Side-chain swaps in a minibinder against TsaE

The target is the tRNA threonylcarbamoyladenosine biosynthesis protein TsaE from Chlamydiota.

Target sequence: MAQITKIVSSSYKETIQIGIDLSKKLRKKNIVAFLGNLGAGKTTLIKGIVKGLSKENINVNSPTFTYLNIYRADIEIYHFDLYRIKDKNAFFSFGFEEYFSKDGITLIEWAENILEILPKDTIYIKMNHLDDTHPDEAHLHETHITENKREIEISY

Starting binder: MITRTILDTLIIVGDDYRVTIDLVRYEVDGDVTYTINAVVELNGNRHIFPPSDSLEEMLRHVEDFLQ

Modelled complex:
């Protein structure tokens, strides 16, 4: 049964907390695919998830130079950043599909090139920046602007 | 069919890190390519890098990562 949850985050700190809260719902072999444009807050949410899964402070940066970071938390975390990956054939050539069956939690940024090979029970998180570039003048007069808002849509 | 063979390995060890750089031969349906692959272990975590054609380029990426 598909379930969709939408959450609005108003800040970096709130996005971290949402990630911490989401981590409490994750179990071994869960796979989470993150969708959304550059700057949508995917890595910030992942920082929150990793923080919620670990007693130790783990530095979660998304430098564009790695495909896979494996963090030793209370459970292993397989953090893929597939921004540089060319296609699913490259993904298979590294044997990366084996992580779908390992006892850790898999977090995948930039999963667009491998969508068709993701397991059916993959959790999809779509993030959108709500500070859009088409402001309504009447809306601007009625609200406190400059909030760094995100919509986080979670599909189970 | 993909055949992966490690032809040579360079290991660099520091106080809190270990770098493994492999020269790898891939054969995919008769087509052969060679890559430089790197894994960095740092503070108990493992980081797998995209392949490179160049050892010098890979070493630069690894050095930048370890800063």
């Amino acid at each position: 049964m598909a379930q969709i949850t939408k959450i609005v985050s108003s800040s970096y700190k709130e996005t971290i907390q949402i990630g911490i809260d989401l981590s409490k719902k994750l179990r071994k072999k869960n796979i989470v695919a993150f969708l959304g444009n550059l700057g949508a807050g995917k890595t910030t949410l992942i920082k929150g998830i990793v923080k919620g899964l670990s007693k130790e402070n783990i530095n979660v940066n998304s430098p564009t130079f790695t495909y896979l970071n494996i963090y030793r938390a209370d459970i292993e975390i397989y953090h893929f950043d597939l921004y540089r990956i060319k296609d699913k054939n490259a993904f298979f050539s590294f044997g990366f599909e084996e992580y779908f069956s390992k006892d850790g939690i898999t977090l995948i940024e930039w999963a667009e090139n491998i969508l068709e090979i993701l397991p059916k029970d993959t959790i999809y998180i779509k993030m959108n920046h709500l500070d859009d570039t088409h402001p309504d003048e009447a809306h601007l007069h009625e609200t406190h602007i400059t909030e760094n808002k995100r919509e986080i849509e979670i599909s189970y | 069919m993909i055949t992966r063979t490690i032809l040579d390995t360079l290991i660099i060890v520091g106080d809190d890190y270990r770098v493994t750089i492999d020269l790898v031969r891939y054969e995919v349906d008769g087509d052969v390519t060679y890559t430089i692959n790197a894994v960095v272990e740092l503070n108990g975590n493992r980081h797998i890098f995209p392949p490179s054609d160049s050892l010098e380029e890979m070493l630069r990426h690894v050095e930048d990562f370890l800063q």

All structures and binding outcomes here are computed predictions that only experiments could confirm.

Q: Is the predicted effect of P50D on affinity positive, negative, or null?

A: Null, so the starting design remains the running best. In a binder loop, Pro50 rests against the target's Phe65, Thr66 and Tyr67. Asp50 keeps only the Tyr67 packing, but adds a backbone hydrogen bond with Phe65, a hydrogen bond to Tyr67 and a salt bridge with target Arg84. The cost of taking a charged group out of water may cancel these gains.

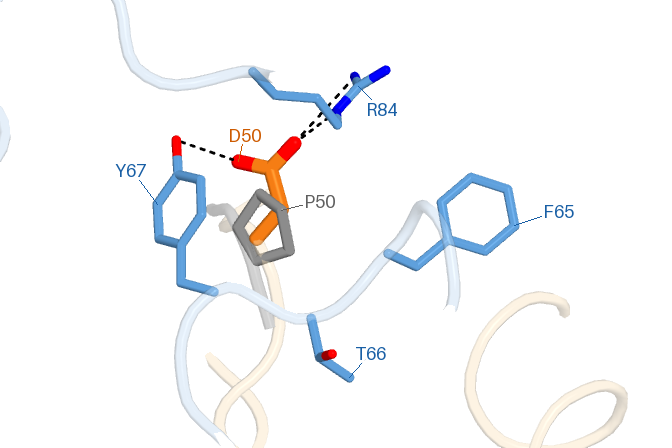
P50D beside target Phe65, Thr66, Tyr67 and Arg84, with the old side chain gray, the new one orange and target residues blue. Throughout, dashed lines are the polar contacts of just the one model drawn; the text goes by what most predictions agree on, which may be fewer bonds.

Q: Does P50A favour predicted binding or disfavour it?

A: It favours it greatly, and this mutant becomes the running best. Ala50 touches target Tyr67 and forms a backbone hydrogen bond with target Phe65. Proline has no amide hydrogen to donate, so alanine plausibly allows that bond without the burden of aspartate's charge.

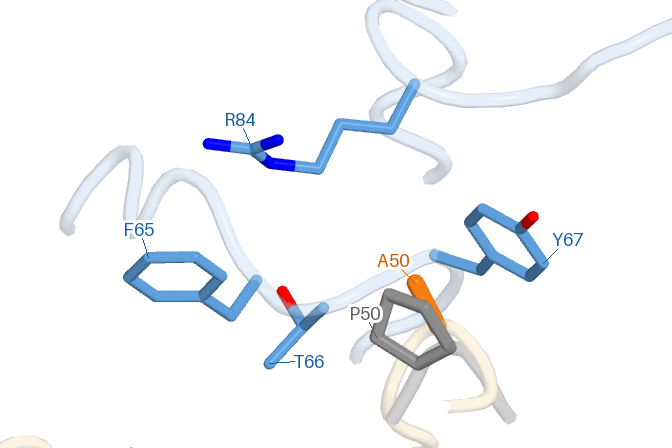
P50A with target Phe65, Thr66, Tyr67 and Arg84.

Q: Does H47W raise modelled binding?

A: It doesn't; it lowers it. His47, on the binder's fourth strand, lies against target Asn69 and hydrogen-bonds to it. Tryptophan still touches Asn69 and also reaches target Thr66, but loses the bond, which seems worth more than the added surface.

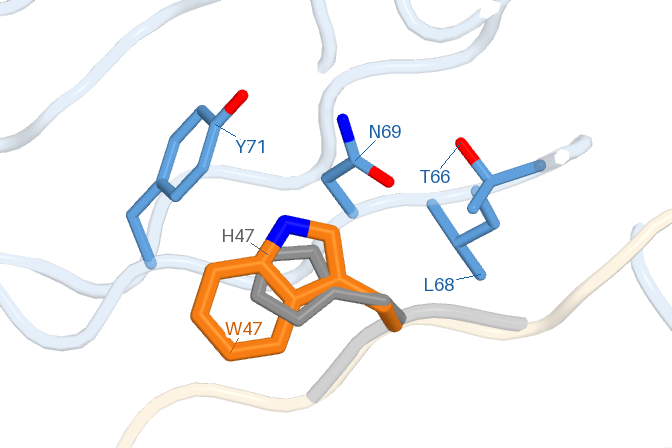
H47W with target Thr66, Leu68, Asn69 and Tyr71.

Q: Is this binder predicted to be improved by R4V together with N37R?

A: It appears so, and both swaps enter the running best. On the binder's first strand, Arg4 only grazes target Ser93, whereas Val4 sits against it. On the third strand, Arg37 keeps Asn37's contact with target Phe94 and adds hydrogen bonds to the side chain and backbone of Ser93. Binder Tyr26 also gains bonds to the backbone of target Asn89 and Ala90. A closer fit to this target helix likely explains the gain, though neither swap can be credited alone.

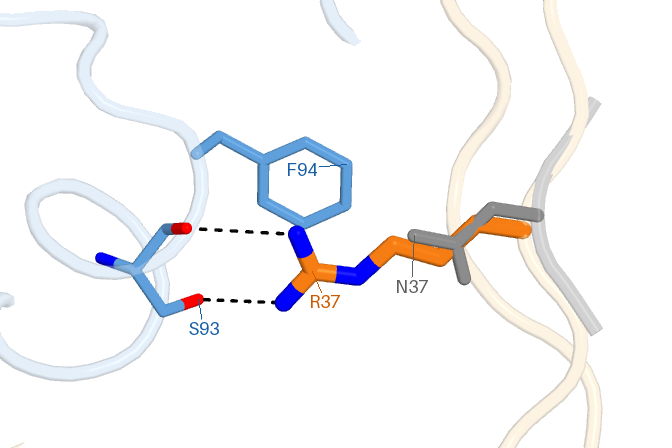
N37R with target Ser93 and Phe94.

Q: Is the computed effect of R37N plus F49N on affinity positive, negative, or null?

A: Strongly negative. The swaps remove the arginine that bonds to target Ser93 and the fourth-strand ring that covers target Phe65 and Thr66. The mutant cannot be placed reliably on the target, so its contacts are unknown, and either loss or both could be responsible.

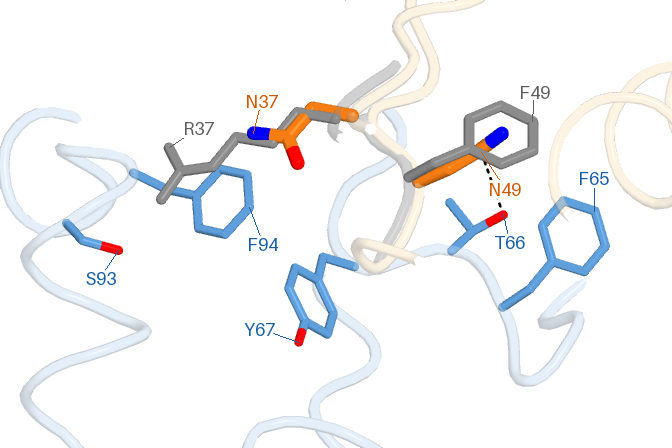
F49N and R37N with target Phe65, Thr66, Tyr67, Ser93 and Phe94.

Q: Does pairing I2H with I48L favour modelled binding or disfavour it?

A: It disfavours it heavily. The binder's first-strand Ile2 touches target Asn89 and Ser93, while histidine finds no lasting partner. On the fourth strand, Leu48 retains Ile48's backbone bonds with target Tyr67 and Leu68 and its packing against Leu68, but loses target Phe94 and Phe96. Binder Val4 leaves Ser93, and binder Tyr26 loses its bonds to the target helix. The hold on that helix seems to loosen, with each swap's share unresolved.

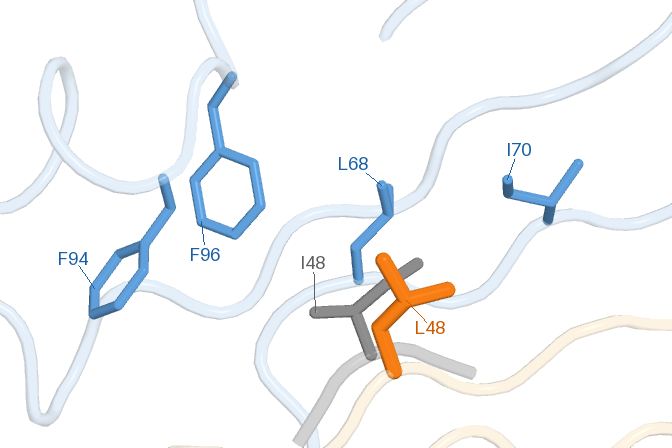
I48L with target Leu68, Ile70, Phe94 and Phe96.

Q: Do P51T and F65L together raise predicted binding?

A: They don't; they lower it sharply. In the running best, loop residue Pro51 nestles against target Tyr67 and Phe94, and the binder's own Phe65, on its helix, meets target Thr66. No dependable bound arrangement emerges for the mutant, so contacts cannot show which ring is missed more.

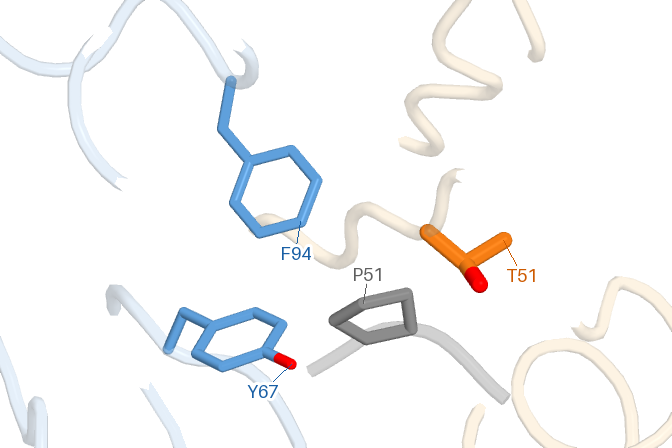
P51T with target Tyr67 and Phe94.

Q: Is this binder improved by A50L?

A: It appears not; predicted binding worsens greatly. Leu50 keeps alanine's backbone bond with target Phe65 and its contacts with Tyr67 and Arg84, and extends to target Ile85. Binder Ile48 gains packing against Tyr67, but binder Ile2 and Val4 come away from the target helix. Accommodating a branched, greasy side chain here may tilt the binder.

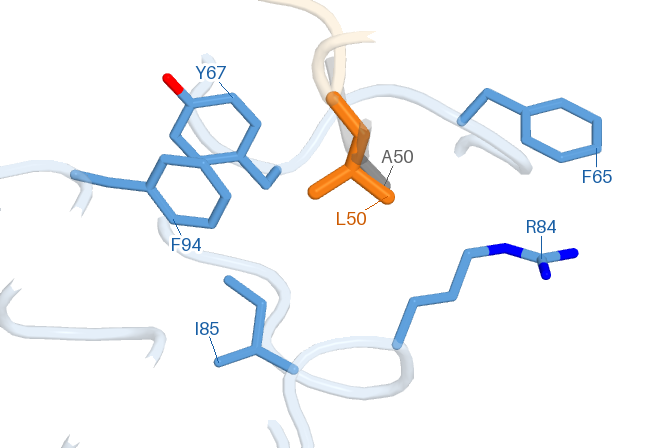
A50L with target Phe65, Tyr67, Arg84, Ile85 and Phe94.

Q: Is the expected effect of A50Q on affinity positive, negative, or null?

A: Essentially null, and Ala50 stays. Glutamine preserves alanine's contacts and also leans on target Phe65 and Thr66, to no evident benefit. The loop can apparently hold a longer side chain if it is flexible and neutral, so size alone does not explain leucine's result.

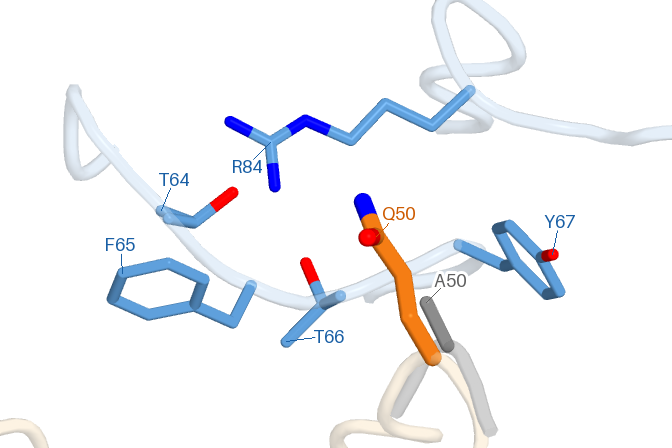
A50Q with target Thr64, Phe65, Thr66, Tyr67 and Arg84.

Q: Does R37T favour computed binding or disfavour it?

A: It disfavours it by a wide margin. Arg37 hydrogen-bonds to target Ser93 and lies along Phe94, whereas threonine makes no consistent contact. Binder Ile2 and Val4 lose the target helix too. Threonine is probably too short to span the gap, and this single swap suggests that arginine steadies the surrounding patch.

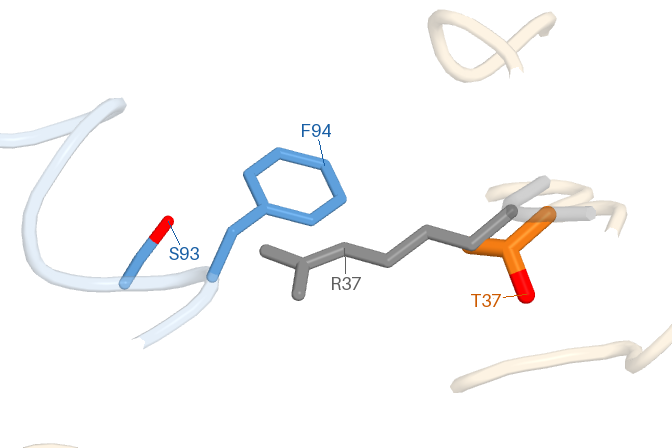
R37T with target Ser93 and Phe94.

Q: Does H61M raise binding?

A: It doesn't; predicted binding is flat, and His61 is kept. From the binder's helix, histidine and methionine both touch target Phe65, and in the mutant the binder's Phe65 reaches that ring as well. Histidine's polar atoms seem unnecessary for this contact.

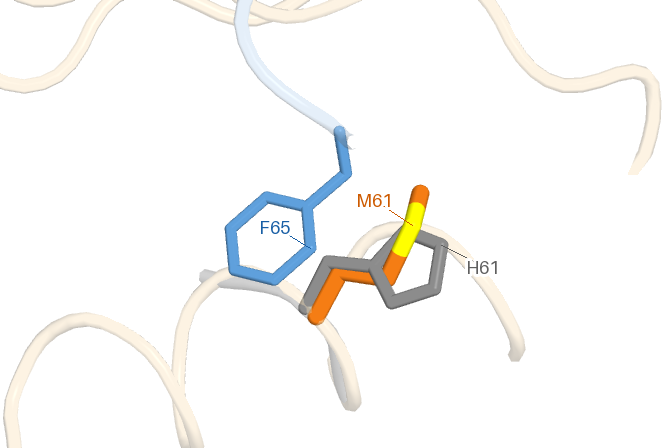
H61M with target Phe65.

Q: Is this binder improved by F49M?

A: It appears not; modelled binding hardly changes, so Phe49 stays. Methionine covers target Phe65 and Thr66 as phenylalanine does, while binder Val28 gains contact with target Asn89. A sizeable hydrophobic side chain seems sufficient here, aromatic or not.

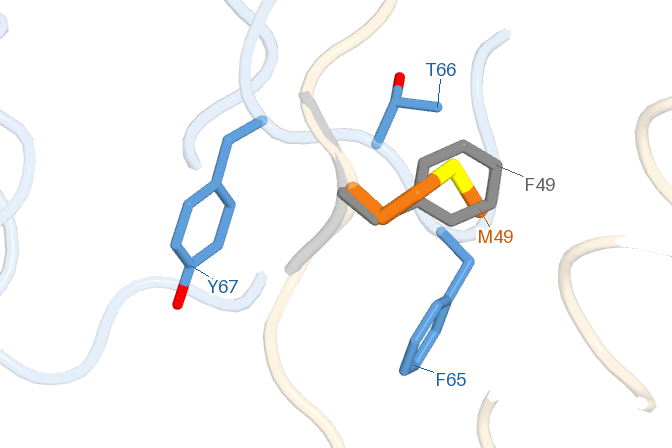
F49M with target Phe65, Thr66 and Tyr67.

Q: Is the predicted effect of F49S on affinity positive, negative, or null?

A: Negative. Serine still meets target Phe65 but loses Thr66, and binder Tyr26 loses its bond to target Ala90. New contacts from binder Ile48, Met58 and Phe65 to target Ile70, Phe65 and Pro63, respectively, do not compensate. A small polar group probably underfills the space that phenylalanine or methionine occupies.

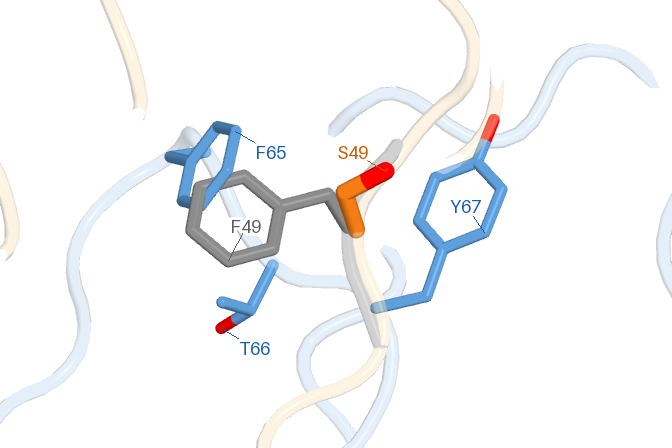
F49S with target Phe65, Thr66 and Tyr67.

Q: Does R46A combined with I48K favour modelled binding or disfavour it?

A: It disfavours it strongly. Both fourth-strand positions keep their backbone bonds, and Ala46 touches target Ile70 as Arg46 does. Lys48 gains packing against target Tyr67 and a hydrogen bond to Tyr99, but abandons Phe94 and Phe96. Binder Ile2, Val4 and Tyr26 also lose some of their hold on the target helix. A charge in that hydrophobic patch is the likelier cause, although the swaps are not tested separately.

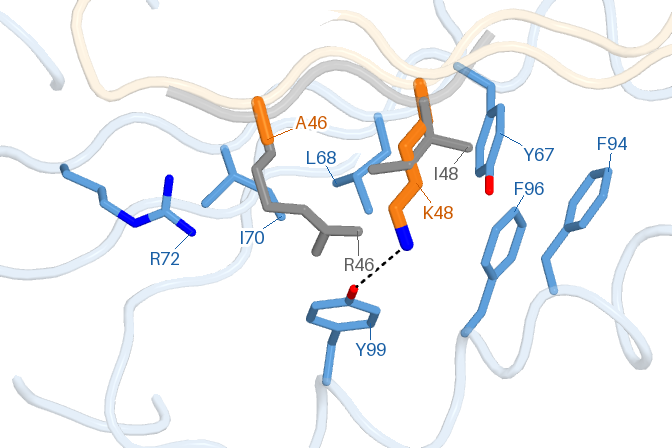
I48K and R46A with target Tyr67, Leu68, Ile70, Arg72, Phe94, Phe96 and Tyr99.

Q: Does the binder swap F65Y raise computed binding?

A: It doesn't; it lowers it. Either ring reaches from the binder's helix to target Thr66. The contacts do not explain why the added hydroxyl is unwelcome.

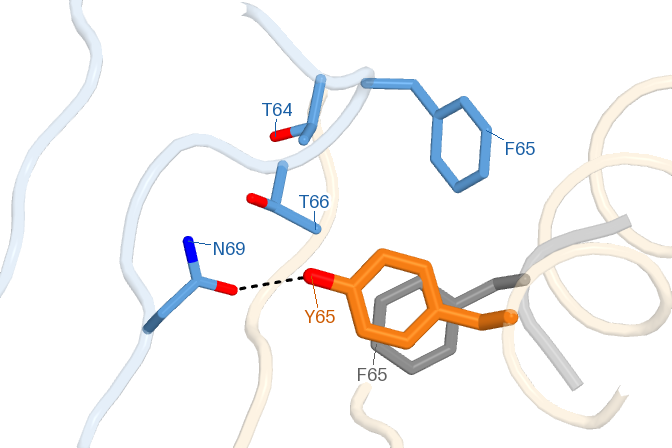
Binder F65Y with target Thr64, Phe65, Thr66 and Asn69.

Q: Is this binder improved by H61R?

A: It appears not; the prediction is about level, and the running best stands. Arginine rests on target Phe65 just as histidine and methionine do, suggesting that this helix position accepts varied chemistry provided the side chain reaches the ring.

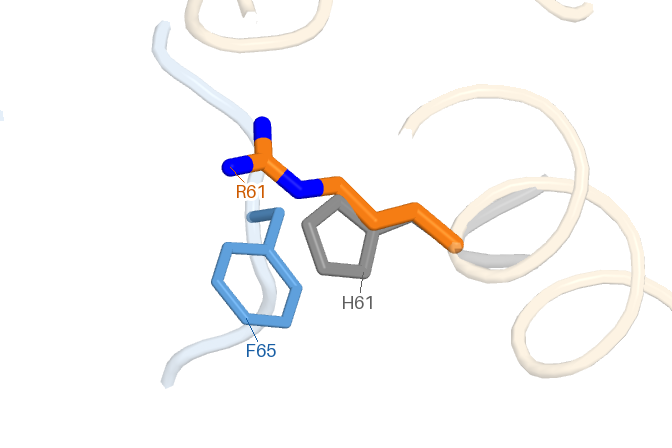
H61R with target Phe65.

Q: Is the modelled effect of V28R on affinity positive, negative, or null?

A: Negative. On the binder's second strand, valine and arginine alike only brush target Asn89. The losses lie elsewhere: binder Val4 parts from target Ser93, and binder Tyr26 no longer bonds to the backbone of target Asn89 and Ala90. A long, charged side chain may disturb how its neighbours settle on the helix.

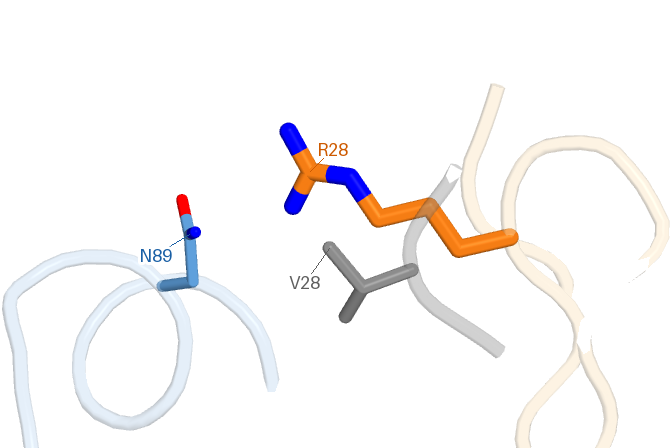
V28R with target Asn89.

Q: Does R46T favour predicted binding or disfavour it?

A: It favours it, and the swap joins the running best. Thr46 retains arginine's backbone bond and packing with target Ile70 and adds a hydrogen bond to target Arg72. Threonine's branched shape suits a strand, and removing a positive charge near Arg72 may help as well.

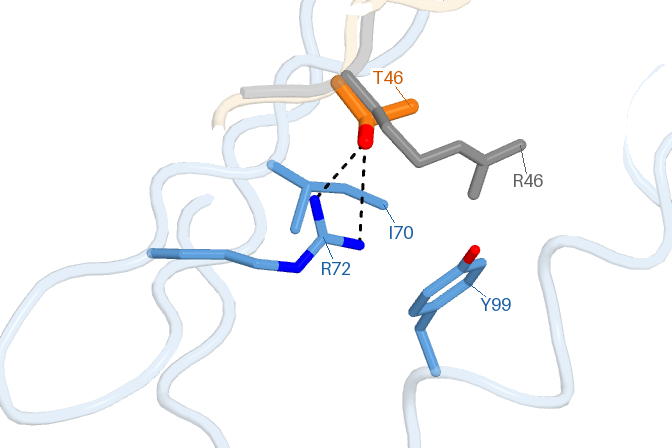
R46T with target Ile70, Arg72 and Tyr99.

The best design overall carries R4V, N37R, R46T and P50A, and is predicted to bind far better than the start.

Its sequence: MITVTILDTLIIVGDDYRVTIDLVRYEVDGDVTYTIRAVVELNGNTHIFAPSDSLEEMLRHVEDFLQ

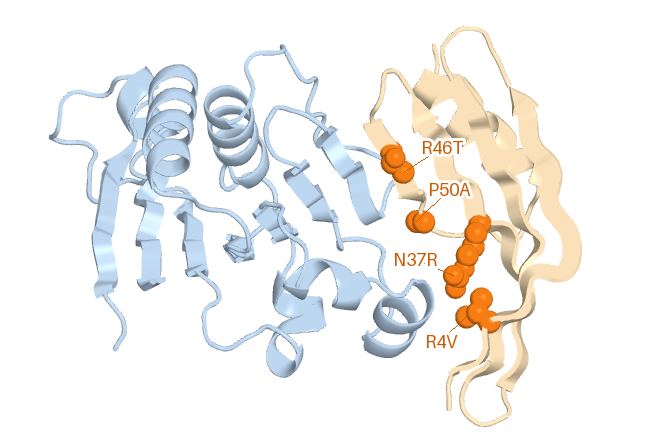
The whole final complex, with the target pale blue, the binder pale orange and the side chains that differ from the start as orange spheres.

Q: What does this target want from a binder?

A: The predictions favour a binder strand and loop whose backbone pairs with the target from Phe65 to Ile70. Along it, they prefer threonine at binder position 46 to bond with target Arg72, and histidine at 47 to bond with target Asn69. Binder Ile48 fits among target Leu68, Phe94 and Phe96, and position 49 needs a large hydrophobic residue such as phenylalanine or methionine. At 50, alanine or glutamine supplies a backbone bond without the apparent costs of aspartate or leucine.

They also favour a firm hold on the target helix around Ser93 and Phe94, through the long reach of binder Arg37, supported by Ile2, Val4 and Tyr26, with Pro51 against target Tyr67 and Phe94. The swaps at binder positions 2, 4, 48 and 51 all come in pairs, so those preferences are less certain. Binder position 61 accepts histidine, methionine or arginine.

On the binder, the predictions argue against arginine at 28, threonine at 37, tryptophan at 47, a small polar residue at 49, proline, aspartate or leucine at 50, tyrosine at 65, and probably a charge at 48. Extra local contacts tend not to pay when the binder loses its hold on the target helix.